# Nanobody design against an HPt domain from Desulfovibrionales

This site on the HPt domain-containing protein from Desulfovibrionales poses a mixed chemical problem. Its helices place hydrophobic side chains close to acidic ones, so a binder must cover nonpolar surface without stranding charged groups away from water.

Target sequence: MTDPADTRPPINEAWLTRMRSTKPEFLAKLFEVFLEDEPRRITALGDAVCRADLEMVRYLAHSIKGAAATLGMERLCDASRELEHAAKDGQAEALAVQYTQVLGEMEAVFEVMRG

Starting nanobody (VHH): QVQLVESVGGLVQPGDSLRLSCAASGPFSVPFPAAWFRQVPGKEREFVSHISVRGRTNYADSVEGRFTISRDSAKRTVYLQMNTLAPEDTAAYYCAAVYFPVGPEVRESEVNSWGQGTLVTVSS

The two are predicted to dock like this:
């Protein structure tokens, strides 16, 4: 969202296409776990942002970043890294903006998973 | 925690319009995807409308075409424009923060924060 010229899909298309064709049941399980776990994590992250709890923001953003990296979610991974860095650097005024980017990228990923 | 404050509702006549607003506040203003629910006395609270963080909207069948959910440019205030009101629209209306609904209609279990509710009465 902060870079409207970013044309990468929410999930790496080559990876996704290969998984759908070769391991569809495994992919469905990965999506099921992600859809189950990540809403809780991003909700806790939002609460931590509201409290300006920098340690918790850093921890949760790091966790989302790791999950995103594993599943080829480059945009979500980048957004999560930016939030993690803002929290590490004590940039409390940037937390809400960066959290909004993470939330929007997570929504974009969920739209692909549901589609 | 995100705190949600609805505008004052009202008493209106059938066919009238009314616009509700919901403002989010807290130590850091966090943009939120939002929903409206309503509760007719004696009934369960029901979904009315949802707007996602990216701006996608969904409506209950009973209000589609008559109600419009929207967000201001700062993304801190969400509105519900209610047109062509009828007595069956009489209810307490609740604003809600909802990050990730599973389906097109938001379930109460998915709500992260609730407003206090505001009464809209459509008289006969």
């Amino acid at each position: 969202m902060t870079d409207p010229a970013d044309t990468r899909p929410p999930i790496n298309e080559a990876w996704l296409t290969r998984m759908r064709s070769t391991k569809p049941e495994f992919l469905a399980k990965l999506f099921e776990v992600f859809l189950e776990d990540e809403p809780r994590r991003i909700t806790a992250l939002g609460d931590a942002v509201c409290r300006a709890d920098l340690e918790m923001v850093r921890y949760l953003a790091h966790s989302i970043k790791g999950a995103a990296a594993t599943l080829g979610m480059e945009r979500l991974c980048d957004a999560s890294r930016e939030l993690e860095h803002a929290a590490k650097d004590g940039q409390a005024e940037a937390l809400a903006v960066q959290y909004t980017q993470v939330l929007g990228e997570m929504e974009a990923v969920f739209e692909v998973m549901r589609g | 925690q995100v705190q949600l404050v609805e505008s004052v509702g009202g008493l209106v006549q059938p066919g009238d319009s009314l616009r509700l607003s919901c403002a989010a506040s807290g130590p850091f203003s966090v943009p939120f995807p939002a929903a409206w629910f309503r509760q007719v006395p004696g009934k369960e609270r029901e979904f009315v409308s949802h707007i996602s963080v990216r701006g996608r909207t969904n409506y209950a069948d009973s209000v589609e075409g008559r109600f419009t959910i929207s967000r201001d440019s700062a993304k801190r205030t969400v509105y519900l424009q209610m047109n062509t009101l009828a007595p069956e629209d009489t209810a307490a209306y609740y604003c809600a923060a909802v990050y990730f609904p599973v389906g097109p209609e938001v379930r109460e279990s998915e709500v992260n924060s609730w407003g206090q509710g505001t009464l809209v009465t459509v008289s006969s």

Residues are numbered sequentially along each chain, with no antibody numbering scheme. The structures are models, and every statement about binding is a prediction computed from them, not a measurement. Each variant changes the binder and is compared with the working design, the best so far.

## Y to V at position 99

This CDR3 variant ranks lower. Binder Y99 rests against target T43, whereas with V the complex has no reliable model. The short side chain may fail to reach the helix.

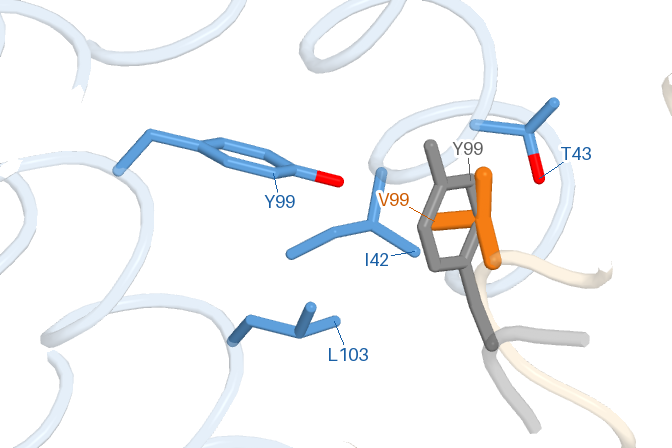
Y to V at position 99 near target I42, T43, Y99 and L103, with the old side chain gray, the new one orange and target residues blue. Dashes in these pictures mark polar contacts in a single prediction; the text counts only contacts that most of the models share.

## V to M at position 30, V to H at position 53, V to Y at position 102

Predicted affinity is essentially unchanged. M30 trades target C50 for A96, H53 adds a hydrogen bond to the backbone of target T100, and Y102 reaches target E36 and P39. Binder F28 and P31 lose contacts, possibly offsetting these additions. The starting sequence remains the working design.

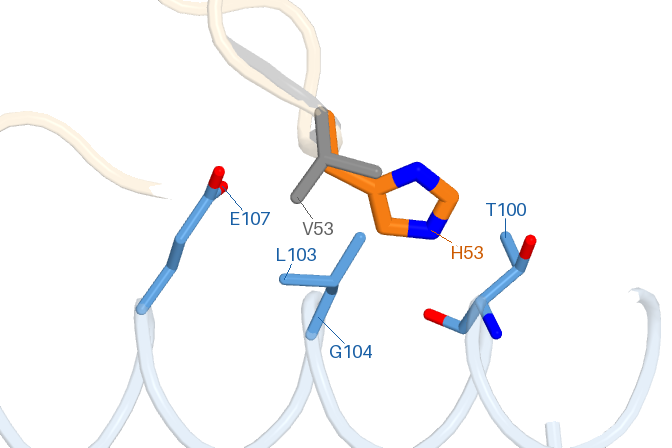
V to H at position 53, with target T100, L103, G104 and E107.

## P to K at position 33, R to F at position 56, F to Y at position 100

Together these give a large predicted loss, and no dependable pose emerges. Originally, P33 touches target L103, R56 forms a salt bridge with target E111, and F100 lies among target P39, I42, L103, M106, E107 and F110. Removing the ion pair or bringing polar groups to nonpolar surface could each be responsible.

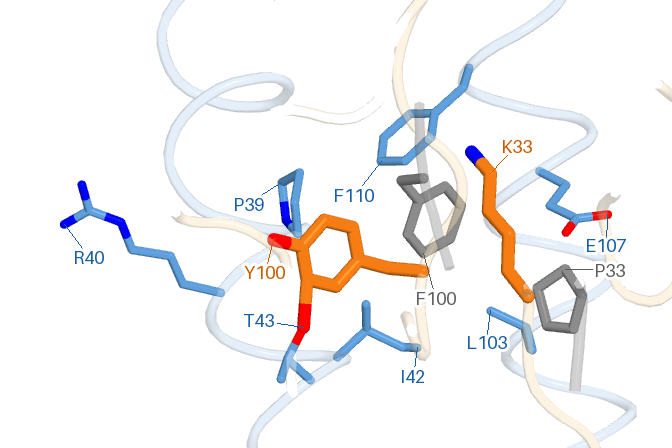
F to Y at position 100 and P to K at position 33, with target residues including I42, L103 and F110.

## Y to F at position 99

The variant is predicted to bind better and becomes the working design. Without the hydroxyl, the ring moves from target T43 to target G46, C50 and Y99. Glycine leaves room on a helix surface, and a wholly nonpolar ring plausibly settles there more easily.

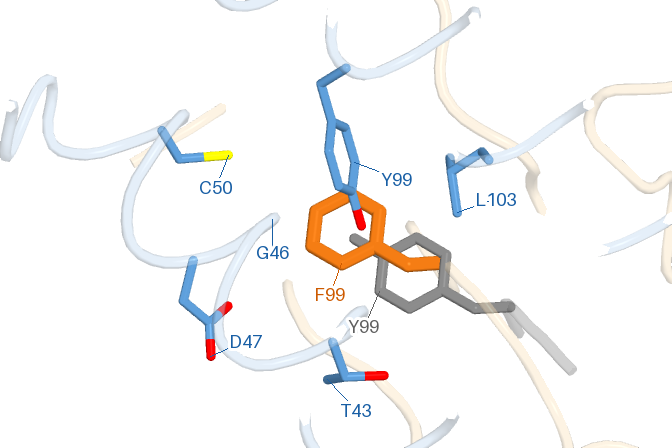
Y to F at position 99, with target T43, G46, C50 and Y99.

## F to L at position 28, S to N at position 52, F to D at position 99

This combination ranks far lower, and its placement is uncertain. It alters F28, which touches target A92, and S52, which hydrogen-bonds to target E107. It also puts a carboxylate near target D47, a likely but unisolated source of repulsion.

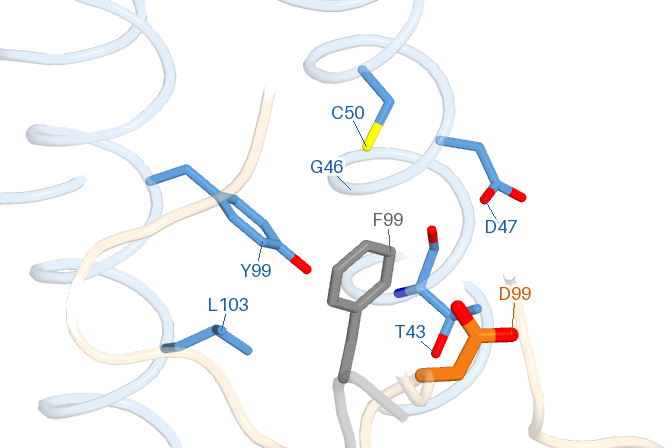
F to D at position 99, overlaid on the earlier design's pose, with target G46, D47, C50 and Y99.

## N to R at position 112

Predicted affinity decreases sharply with this CDR3 change. A hydrogen bond to target D47 becomes a salt bridge, which looks favorable, while binder F99 loses contact with target Y99. These contacts do not readily explain so large a loss.

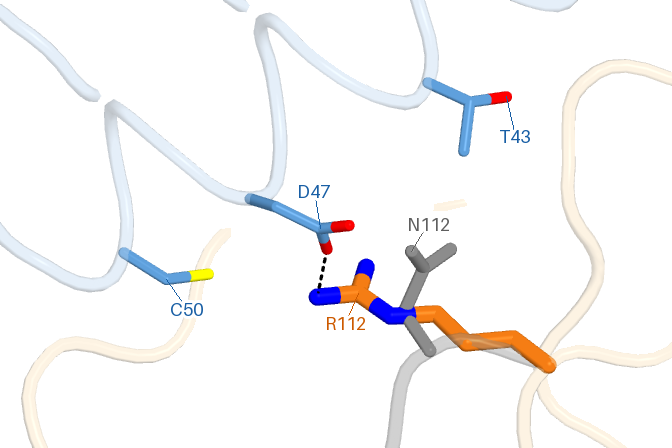
N to R at position 112, with target T43, D47 and C50.

## F to K at position 100

Lysine here is predicted to be severely damaging. No credible pose replaces the ring's broad contact with target I42, L103, M106 and F110. Although target E107 is nearby, this mostly hydrophobic patch probably accommodates a charge poorly.

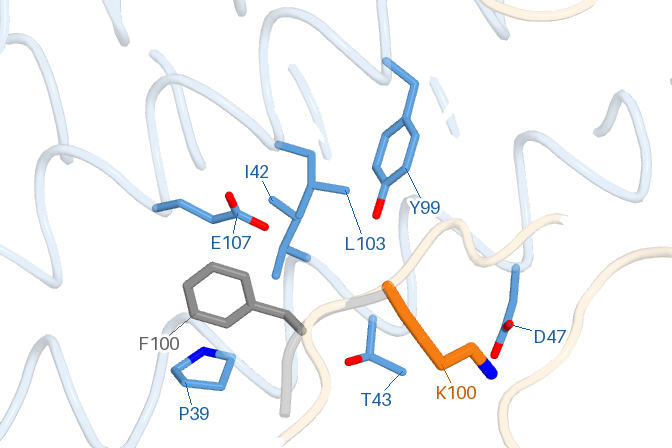
F to K at position 100, with target residues including P39, I42, L103 and E107.

## F to H at position 99

The histidine variant ranks much lower. Its ring leaves target G46, C50 and Y99 for T43, and binder N112 loses its hydrogen bond to target D47. Both polar rings, H and Y, end up at T43, suggesting that the patch prefers a nonpolar one.

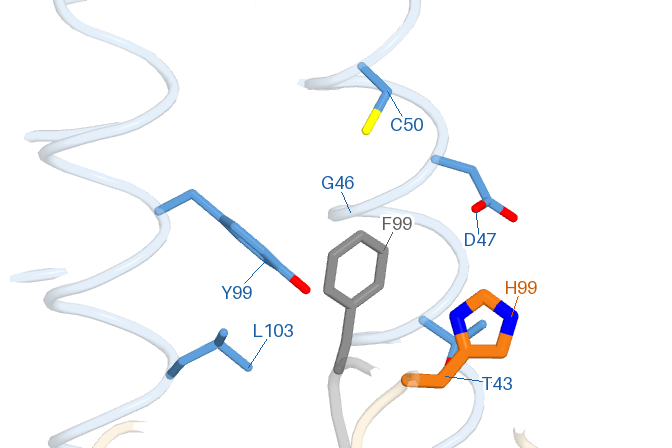
F to H at position 99, with target T43, G46, C50 and Y99.

## F to G at position 32, R to H at position 54, V to T at position 102

A steep predicted loss follows, with no trustworthy model of the complex. In the working design, F32 has no stable target contact, R54 lies on target G104 and E107, and V102 touches target P39 and bonds through its backbone to target R114. The three effects cannot be separated.

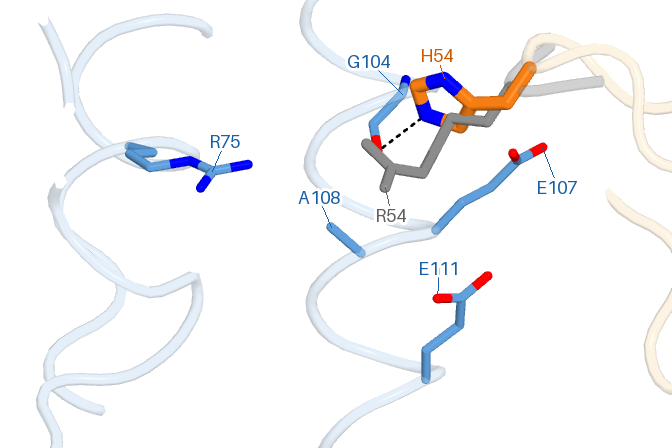
R to H at position 54, with target R75, G104, E107, A108 and E111.

## F to L at position 28, R to G at position 54, F to W at position 99

The variant is predicted to bind far worse, and its pose is unresolved. G54 has no side chain to cover target G104, L28 removes the ring that meets target A92, and W99 may be too bulky beside target G46 and C50. Any of these could contribute.

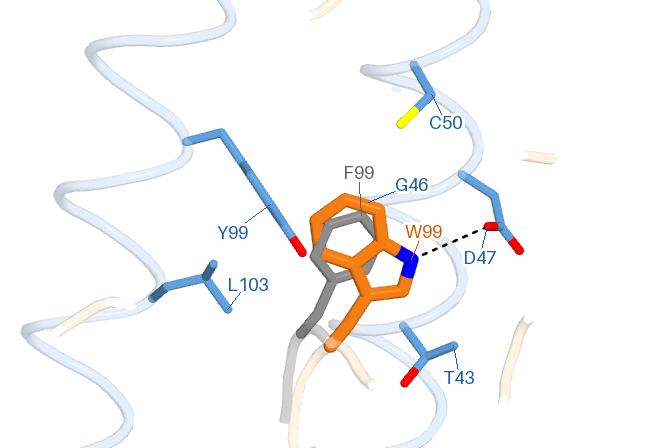
F to W at position 99, with target residues including G46, C50 and Y99.

## V to F at position 53

This CDR2 change ranks far lower. V53 sits against target L103, and F yields no convincing pose. Size alone is a doubtful explanation, since H is tolerated here alongside two other changes; F is somewhat larger and cannot make its hydrogen bond.

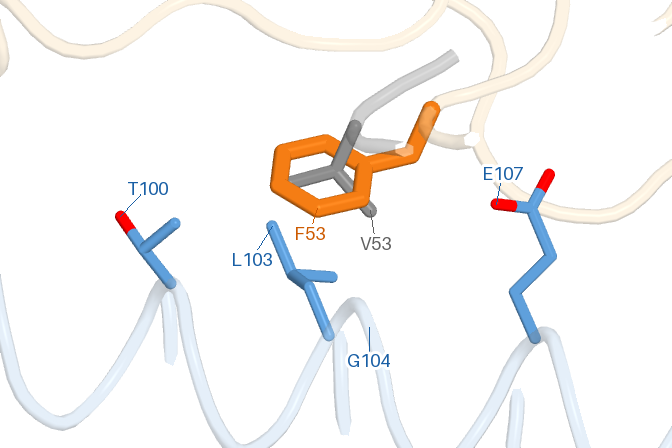
V to F at position 53, with target T100, L103, G104 and E107.

## F to L at position 100

Predicted affinity decreases. L100 keeps most of the ring's partners but loses target P39, and binder F99 slips off target G46 and Y99. Leucine seems to suit the chemistry while filling the space less well.

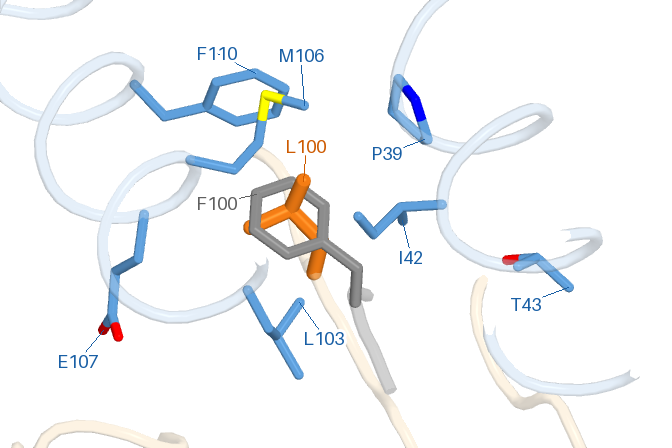
F to L at position 100, with target residues including P39, I42, L103 and F110.

## V to F at position 53, R to S at position 56, V to P at position 102

The predicted loss is large, and the binder cannot be placed reliably. F53 is already unfavorable alone. In addition, S56 cannot keep the salt bridge that R56 makes with target E107 in the working design, and P102 lacks a backbone NH, which may disturb bonding to target R114.

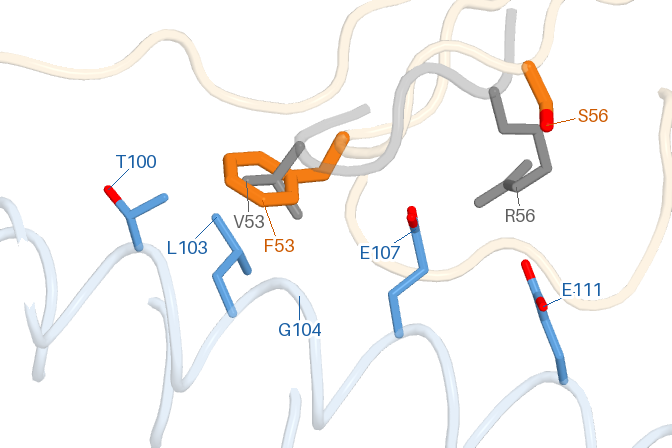
V to F at position 53 and R to S at position 56, with target residues including L103, E107 and E111.

## F to P at position 32, R to L at position 54, N to R at position 112

This set is predicted to be advantageous, and all three changes enter the working design. L54 keeps the backbone hydrogen bond to target E107, adds contact with A108, and removes a positive charge near target R75. R112 pairs with target D47 and touches T43, while position 32 still has no stable contact.

Relief of charge repulsion is a plausible reason, but no variant isolates it. R112 alone is a large predicted loss, so its effect appears to depend on the accompanying changes.

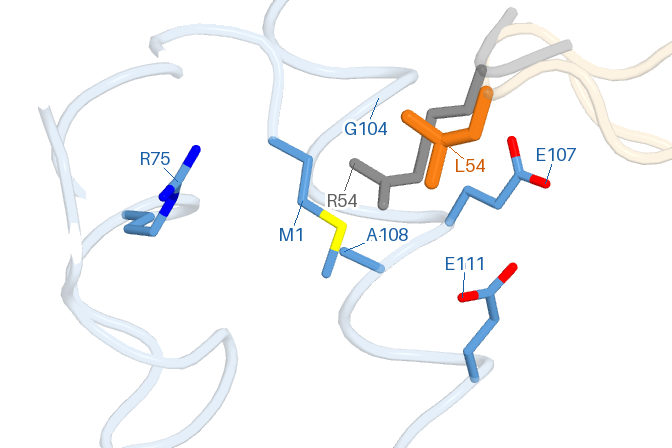
R to L at position 54, with target residues including R75, G104, E107 and A108.

## R to S at position 107

The variant ranks much lower. Neither side chain at this CDR3 position touches the target consistently, yet binder F99 loses target D47 and Y99. Binder R107 may support the loop's shape, though the contacts cannot establish that.

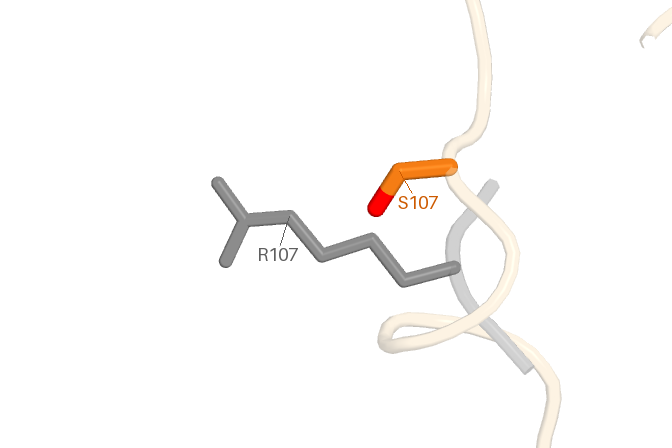
R to S at binder position 107, with no target residue close enough to draw.

## F to Y at position 28, S to V at position 52, R to W at position 112

Predicted affinity falls substantially. Y28 shifts from target C50 to A92, V52 touches target E107 without the former hydrogen bond, and W112 reaches target C50 but only hydrogen-bonds to D47 in place of the salt bridge. Poorer pairing with both acids may contribute.

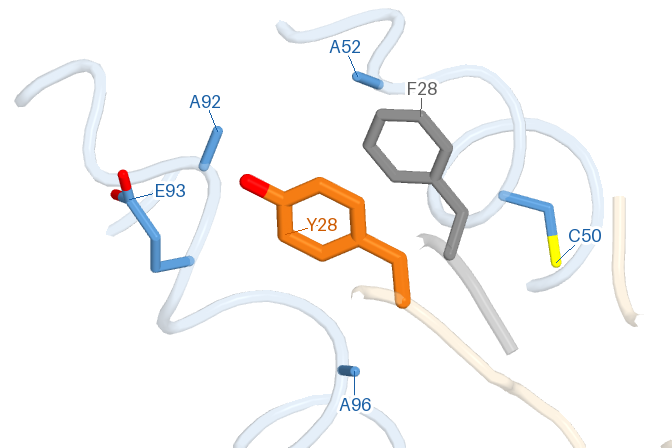
F to Y at position 28, with target C50, A52, A92, E93 and A96.

## L to V at position 54

Valine is predicted to bind worse. It still touches target G104 and E107 but loses A108 and the backbone hydrogen bond to E107. Leucine's reach, beyond simply being uncharged, appears to matter.

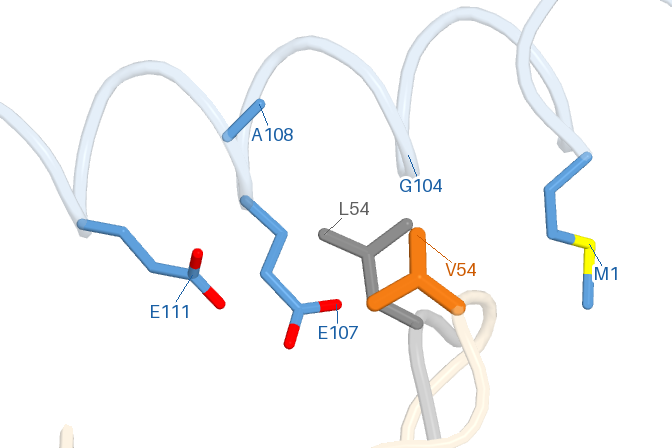
L to V at position 54, with target residues including G104, E107 and A108.

## P to G at position 33

This CDR1 change gives a predicted gain and is kept. Position 33 has no stable target contact before or after, but binder P27, F28 and P32 gain contacts with target C50, Y99 and L103, respectively. Binder F99 gives up target D47 and C50. A more flexible backbone may let CDR1 settle onto the helices.

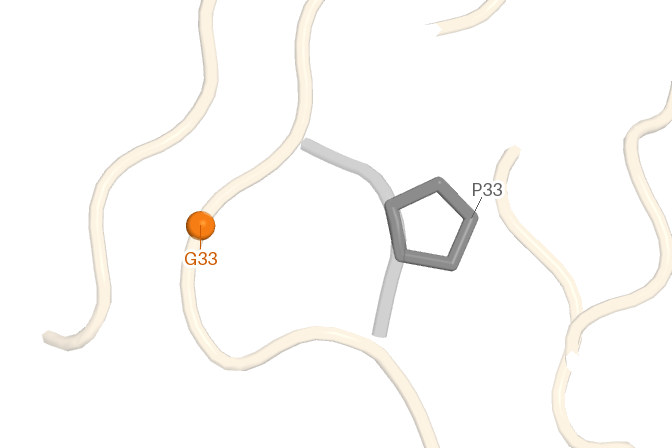
P to G at position 33, with the old binder overlaid on the new pose and no target residue close enough to draw.

## The final design

The last variant is the best overall, ranking far above the start with a confidently modeled interface. It carries F to P at position 32, P to G at position 33, R to L at position 54, Y to F at position 99 and N to R at position 112.

Final sequence: QVQLVESVGGLVQPGDSLRLSCAASGPFSVPPGAAWFRQVPGKEREFVSHISVLGRTNYADSVEGRFTISRDSAKRTVYLQMNTLAPEDTAAYYCAAVFFPVGPEVRESEVRSWGQGTLVTVSS

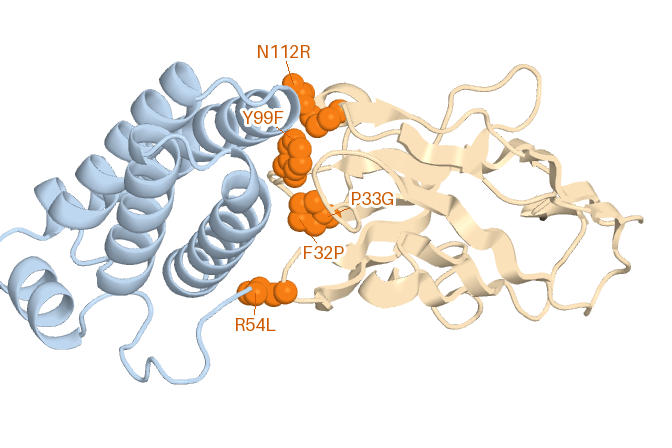
The final complex, with the target pale blue, the binder pale orange and side chains that differ from the start as orange spheres.

## What this target wants

The predictions favor two phenylalanines in CDR3: F99 over target G46 and Y99, and F100 in the patch around target I42, L103, M106 and F110. Smaller or more polar replacements rank lower at both positions. In CDR2, they favor V over F at position 53, and L over V at position 54 beside target G104 and E107.

Polar partners surround this core in the best model. Binder S52 and R56 engage target E107, R56 also pairs with target E111, R112 pairs with target D47, and the V102 backbone bonds to target R114. None of these bonds is shown to help in isolation, and adding the D47 salt bridge alone is unfavorable.

Residues that make no direct contact matter too: the predictions favor G at binder position 33 and retaining binder R107. They argue against charge in the hydrophobic patch and against judging a change only by the contacts it adds.